# Shaping a minibinder for an iron-molybdenum cofactor biosynthesis domain

The target was a dinitrogenase iron-molybdenum cofactor biosynthesis domain-containing protein from the TACK group of archaea. Its binding site spanned helices and loops, with charged side chains around a nonpolar patch.

The target sequence, possibly one domain of the full protein: MIKIAPKKGHLGEKMVRLVIPTEDGNGLDARLSQHFGRAPYFVVVEIQGDKVASVQAVPNQSEHFGGYGLPPDLILQLRPDAVITFGMGPRAISRFQEAGVAVYRAQSETVKENVEAYLQGKLEELTEGCGKSRHGEECQKHQ

The starting binder, 65 residues long: SEEEYEERFRGWSSEEIFRFLAREIGEERVRRVLREMSEEEIERRYGWDPELYVALLILWRRLNQ

Here is the predicted structure of the unmutated complex.
């Protein structure tokens, strides 16, 4: 499993962009959606060093909501370093891994809580073939 | 997994599957998918979400037997 290094900020510390699918656009107080691509919003959190530098919410304008493009591709257009979600199917995980984007399993209901957990290194990374469905095995092929 | 979703939805009536899908992606879109898409298009456009994909595929197959 390969992780892409976070972006460097202009202050010499790494800059990390997180994308979190949410049920509303309430920034750090937004509640995560249970299904990443059905989420009406994506909250974009930029972290400089160990601090939140910015928070924005963008509407999900994918085909799921009458717009254009599939949800994984629209998330990738936001240029994340990582996505945080309660679950994601293996085809989507593989797509993010091919693009060098990490996927982390959410632990909490709000963006803020999950960003804090991310900063503390507490979130489990999901890898190709290891979606959170429990269909069994196997992370073995690409881990 | 797709396999677990397939087992679940196979036990549902077509109306139950339709109502689930209508709730998740909207009734008009469900009707358009069922009327206009091939299985290959359903996989390409919904394969990113195994639950939606399996539900659509089962319902589509029942209607196009």
């Amino acid at each position: 499993m390969i992780k892409i290094a976070p972006k460097k900020g202009h202050l010499g510390e790494k800059m990390v962009r997180l994308v979190i699918p949410t049920e509303d656009g309430n920034g750090l107080d937004a509640r995560l959606s249970q299904h990443f691509g059905r989420a009406p919003y994506f909250v974009v959190v930029e972290i400089q060093g160990d601090k939140v530098a910015s928070v924005q919410a963008v509407p999900n304008q994918s085909e799921h909501f009458g717009g254009y493009g599939l949800p994984p591709d629209l998330i990738l257009q936001l240029r994340p370093d990582a996505v945080i979600t309660f679950g994601m199917g293996p085809r989507a995980i593989s797509r993010f891994q091919e693009a060098g984007v990490a996927v982390y399993r959410a632990q909490s209901e709000t963006v803020k809580e999950n960003v804090e957990a991310y900063l503390q290194g507490k979130l489990e990374e999901l890898t190709e073939g290891c979606g959170k469905s429990r269909h069994g095995e196997e992370c073995q092929k690409h881990q | 997994s797709e396999e677990e979703y397939e087992e679940r939805f196979r036990g549902w009536s077509s109306e139950e599957i339709f109502r689930f899908l209508a709730r998740e992606i909207g009734e008009e879109r469900v009707r358009r998918v069922l009327r206009e898409m091939s299985e290959e298009e359903i996989e390409r456009r919904y394969g990113w979400d195994p639950e939606l994909y399996v539900a659509l595929l089962i319902l589509w197959r029942r209607l196009n037997q």

At the outset, the binder's Trp48 lay against target Phe36, Gly37, Pro71 and Pro72. Acidic binder residues paired with target Arg38 and Arg91, while binder arginines reached the target loop carrying Glu63 and His64.

All structures and binding effects here were computed, not measured, and may be mistaken. Each step was built on and compared with the best design so far, called the reference.

## The Glu63 loop and the nonpolar patch

Changing Arg45 to His, in the binder's fourth helix, was predicted to strengthen binding. A salt bridge to target Glu63 became a hydrogen bond to the same residue, suggesting that a compact polar ring suited this spot better than a long, charged chain. The His45 design became the reference.

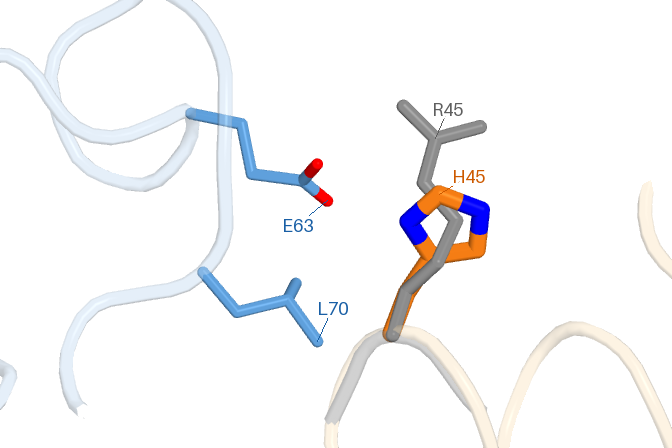
Binder Arg45 to His near target Glu63 and Leu70, with the old side chain in gray, the new one in orange and target residues in blue. The close-ups each come from a single predicted structure, whose polar contacts are dashed; the description keeps to bonds found in a majority of the models.

With Trp48 to Ile, in the binder loop after that helix, predicted affinity was far lower. Tryptophan had covered target Phe36, Gly37, Leu70, Pro71 and Pro72, whereas the variant could not be placed reliably. Aromatic rings stack well against proline and phenylalanine, and a short, branched side chain probably could not replace that flat surface.

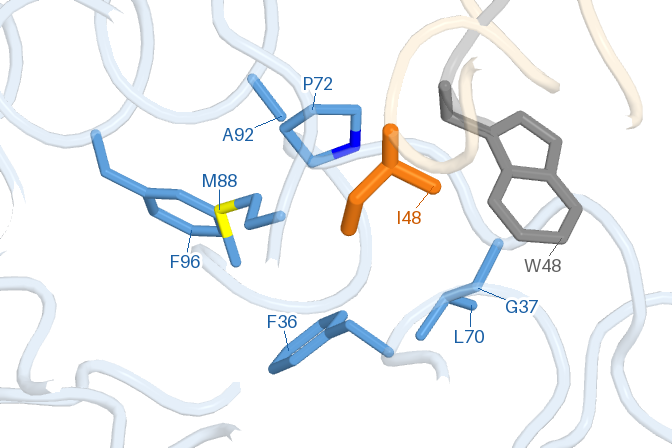
Binder Trp48 to Ile, with target residues including Phe36, Gly37, Leu70 and Pro72.

## Around Arg38, His64 and Phe36

Next door in the binder loop, Asp49 to Gln sent computed binding sharply down. Aspartate had formed a salt bridge with target Arg38, and the variant had no dependable binding orientation. Glutamine is both neutral and longer, so charge or reach could have been responsible.

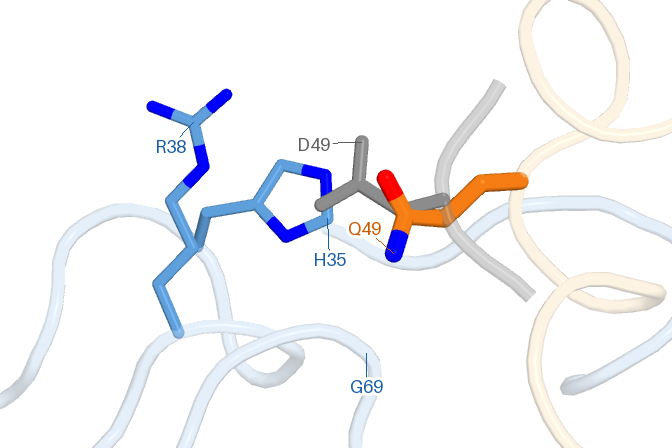
Binder Asp49 to Gln beside target His35, Arg38 and Gly69.

Pairing Ile25 to Asn in the binder's second helix with Glu43 to Gly in its fourth left predicted affinity about the same. Asn25 still rested on target His64 and added a hydrogen bond to it, as did the backbone of binder Glu24. Gly43 lost the salt bridge to target Arg91 and only grazed it. Gains and losses may have cancelled, or neither mattered much; both changes were dropped.

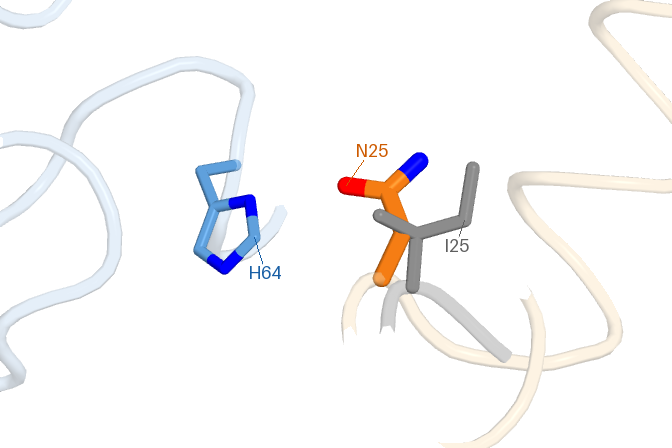
Binder Ile25 to Asn next to target His64.

Back in the binder loop, Trp48 to Tyr was expected to enhance affinity. Tyrosine stayed against target Phe36, Pro71 and Pro72 while giving up Gly37 and Leu70. Taken with the isoleucine result, this suggested that a well-fitted aromatic ring mattered more than the area covered. Tyr48 joined His45 in the reference.

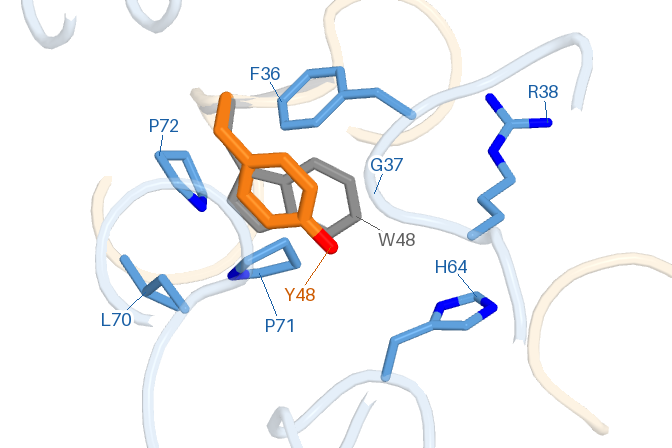
Binder Trp48 to Tyr among target residues including Phe36, Gly37, Leu70, Pro71 and Pro72.

## The faces toward Arg91 and Arg38

Tyr53 to Asp, in the binder's fifth helix, scored far below the reference. Tyrosine had only brushed target Arg91; aspartate made no lasting target contact, and the binder shifted. So slight a contact hardly explained the loss, though the ring may have supported the binder's own packing.

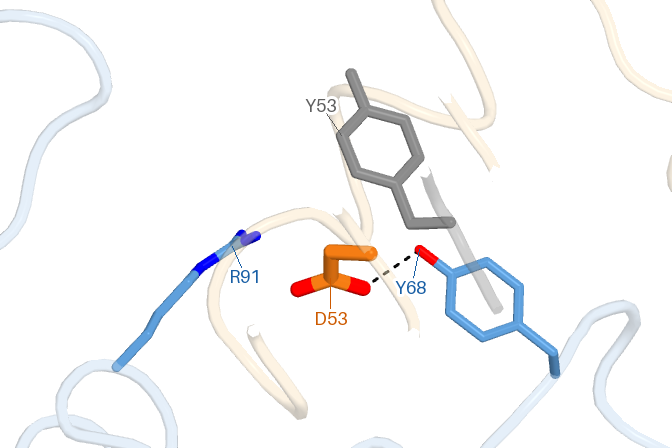
Binder Tyr53 to Asp, shown with target Tyr68 and Arg91.

Changing the binder's Asp49 to Glu together with Pro50 to Gln was predicted to weaken binding greatly. Asp49 had paired with target Arg38, and Pro50, at the start of the fifth helix, had sat against target Gly89. No trustworthy complex emerged for the variant. Keeping the negative charge was not enough here, but the longer acid could not be judged apart from the loss of rigid proline.

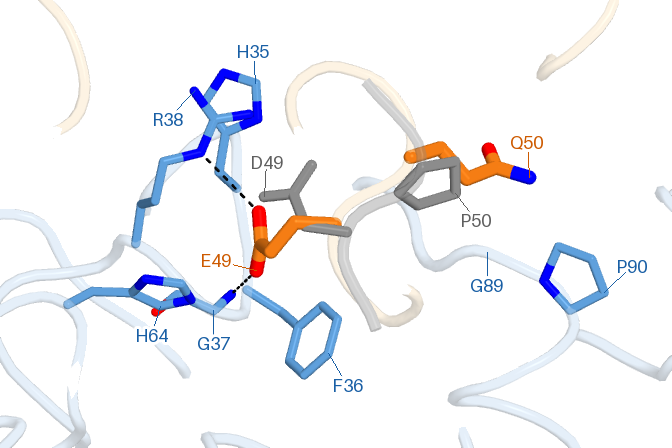
Binder Asp49 to Glu and Pro50 to Gln, with target residues including Arg38, Gly89 and Pro90.

One position along, Glu51 to Trp made predicted affinity much lower. The binder lost another salt bridge to target Arg38, and its placement became uncertain. That arginine appeared to favor a cluster of acids, although tryptophan's bulk could also have interfered.

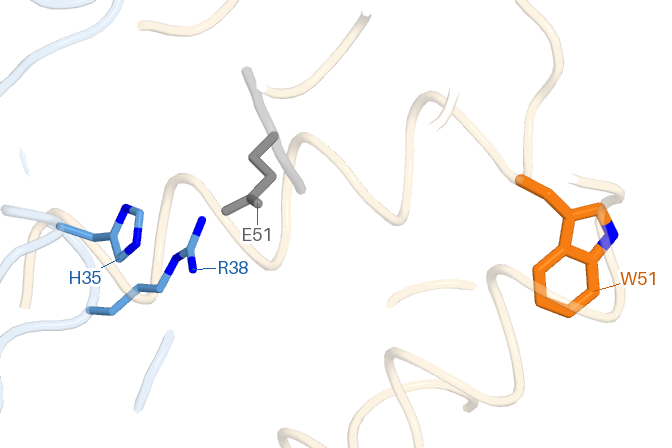
Binder Glu51 to Trp near target His35 and Arg38, with the variant overlaid on the reference pose.

The next step combined Glu24 to Tyr in the binder's second helix with Leu52 to Ala in its fifth, and computed binding went down steeply. Both original residues had met target Arg38, glutamate through a salt bridge and leucine through packing. The variant found no convincing position, perhaps from losing charge pairing, nonpolar support or both.

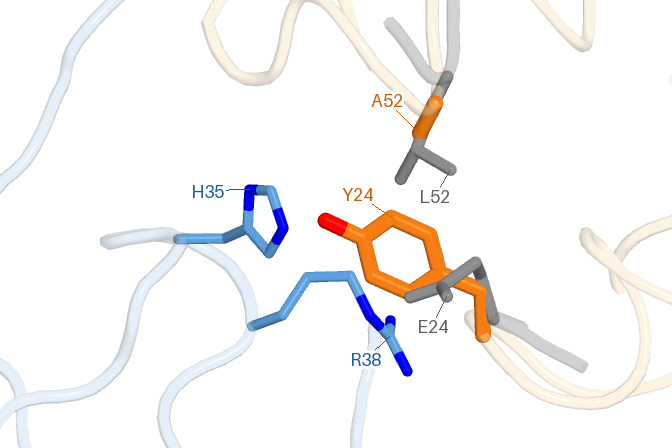
Binder Glu24 to Tyr and Leu52 to Ala beside target His35 and Arg38.

Changing only the binder's Leu52 to Met scored about level with the reference. Methionine still lay against target Arg38 and also reached His64, while binder Glu24 gained packing on Arg38. Either sizeable nonpolar side chain seemed to serve, and the extra contacts brought no clear benefit. Leu52 stayed.

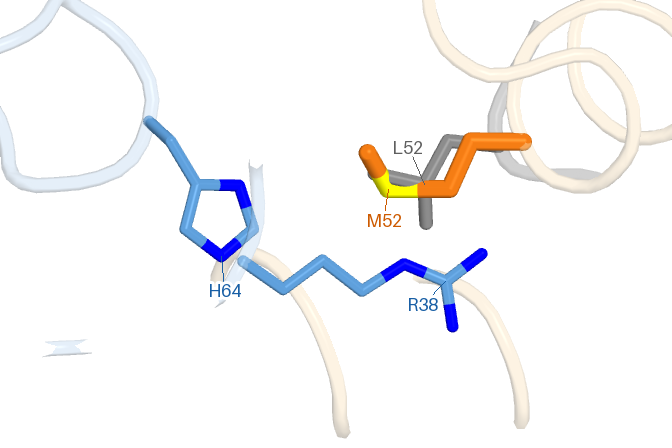
Binder Leu52 to Met with target Arg38 and His64.

On its own, the binder change Glu24 to Phe was expected to reduce affinity greatly. The salt bridge to target Arg38 gave way to packing, plus a backbone hydrogen bond to target His64, and the binder moved. Its Arg29 gained packing and a salt bridge with target Glu63, and its His45 met target Leu70, but both lost their hydrogen bonds to Glu63. Binder Pro50 also left target Gly89. The acid at position 24 probably helped hold the whole interface in register.

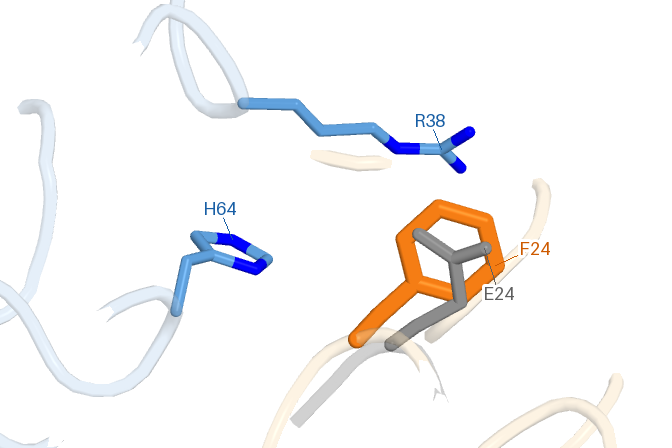
Binder Glu24 to Phe near target Arg38 and His64, with the old binder overlaid on the new pose.

## The patch and its flanking loops

Predicted affinity was lower when the binder's His45 to Arg was combined with Pro50 to Glu. Arg45 restored the salt bridge to target Glu63 in place of a hydrogen bond, and position 50 leaned on target Pro90 instead of Gly89. The earlier comparison at position 45 suggested that arginine contributed to the loss, leaving glutamate's share unclear.

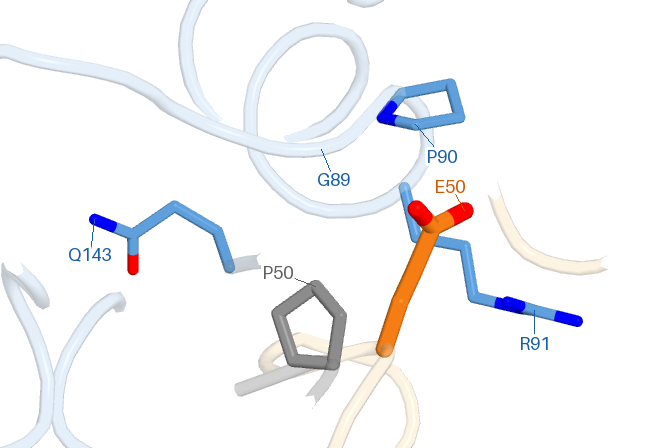
Binder Pro50 to Glu among target Gly89, Pro90, Arg91 and Gln143.

Glu41 to Gln in the binder's fourth helix, made alongside Tyr48 to Trp, scored below the reference. Position 41 had no persistent target contact in either form. Tryptophan added target Gly37 to tyrosine's contacts, and binder Arg29 settled against target His64. Despite those additions, the result agreed with the earlier preference for tyrosine, although Gln41 could have played a part.

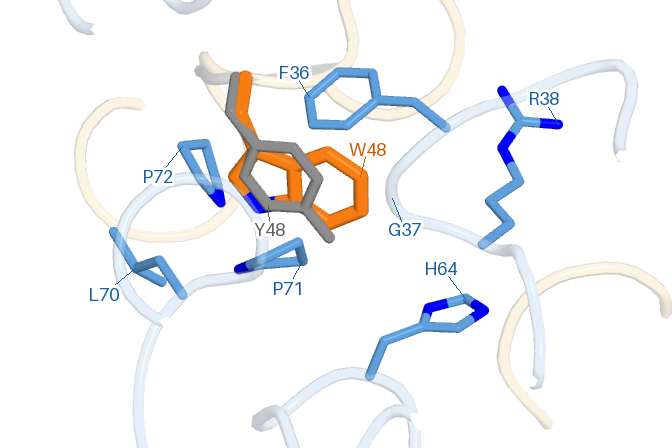
Binder Tyr48 to Trp, with target residues including Phe36, Gly37, Pro71 and Pro72.

In the binder's third helix, Arg29 to Lys left computed binding essentially unchanged. Both side chains donated hydrogen bonds to the backbone of target Glu63 and His64, so either long, positive residue apparently filled the role. The reference kept arginine.

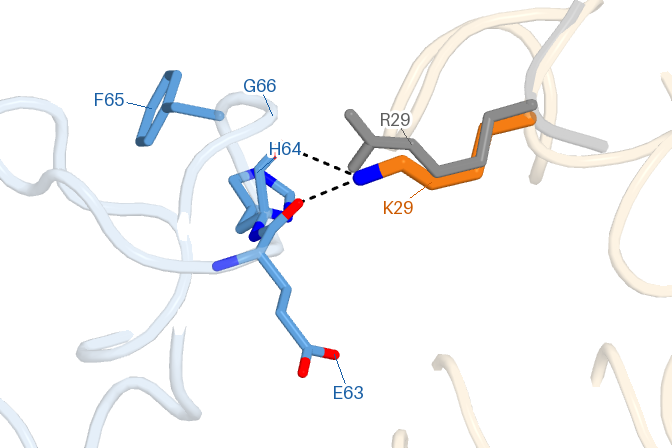
Binder Arg29 to Lys alongside target Glu63, His64, Phe65 and Gly66.

Together, the binder changes His45 to Arg and Tyr48 to Pro were predicted to weaken binding severely. The reference had a hydrogen bond to target Glu63 and a ring against target Phe36, Pro71 and Pro72; the variant had no reliable arrangement. Proline removes the aromatic surface and constrains the loop, making it a plausible cause, but this step did not isolate it.

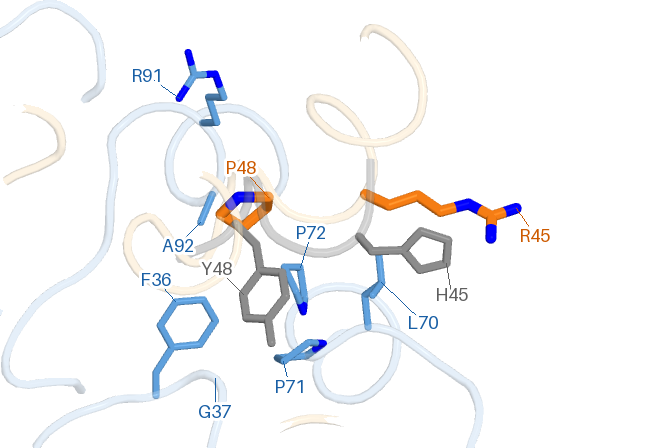
Binder Tyr48 to Pro and His45 to Arg, with target residues including Phe36, Leu70, Pro71 and Pro72.

With Val30 to Leu in the binder's third helix and Tyr46 to Phe in its fourth, computed binding went up. Neither position touched the target consistently, before or after. Nearby, binder Arg29 exchanged its hydrogen bond to the backbone of target Glu63 for packing and a salt bridge with that residue. The more hydrophobic pair may have adjusted the binder's internal packing, though neither change could be credited alone. Both were kept.

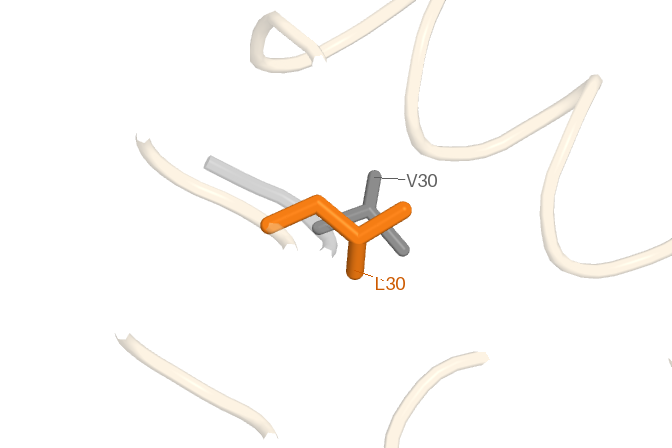
Binder Val30 to Leu, with no target residue near enough to be drawn.

## The interface as a whole

The best design carried Val30 to Leu, Arg45 to His, Tyr46 to Phe and Trp48 to Tyr. Its predicted affinity was far higher than that of the starting binder, and its interface was modelled with confidence.

Its sequence: SEEEYEERFRGWSSEEIFRFLAREIGEERLRRVLREMSEEEIERHFGYDPELYVALLILWRRLNQ

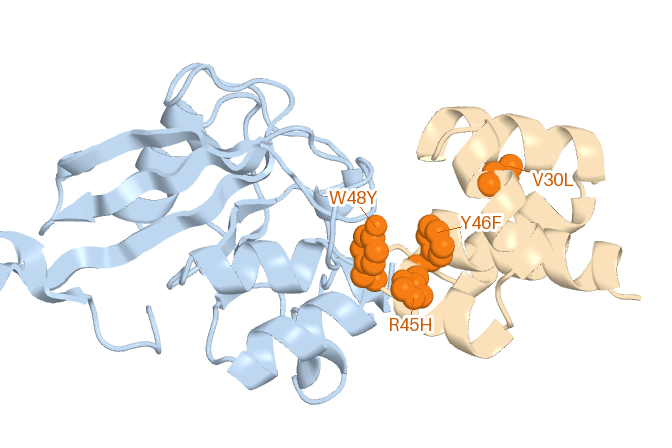
The final complex, with the target in pale blue, the binder in pale orange and side chains that differ from the start as orange spheres.

For this target, the predictions favored an aromatic ring at binder position 48, tyrosine over tryptophan, against target Phe36, Pro71 and Pro72. Around target Arg38, they favored the binder acids Glu24, Asp49 and Glu51, supported by leucine or methionine at 52. For the target's Glu63 loop, they preferred histidine at binder position 45 and accepted arginine or lysine at 29.

Elsewhere in the binder, they supported keeping Tyr53 near target Arg91, Leu30 and Phe46 as a pair and, less certainly, Pro50 against target Gly89. The changes to avoid, by these predictions, were removing the aromatic ring at 48, putting aspartate at 53, and trading the acids around target Arg38 for neutral or bulky side chains.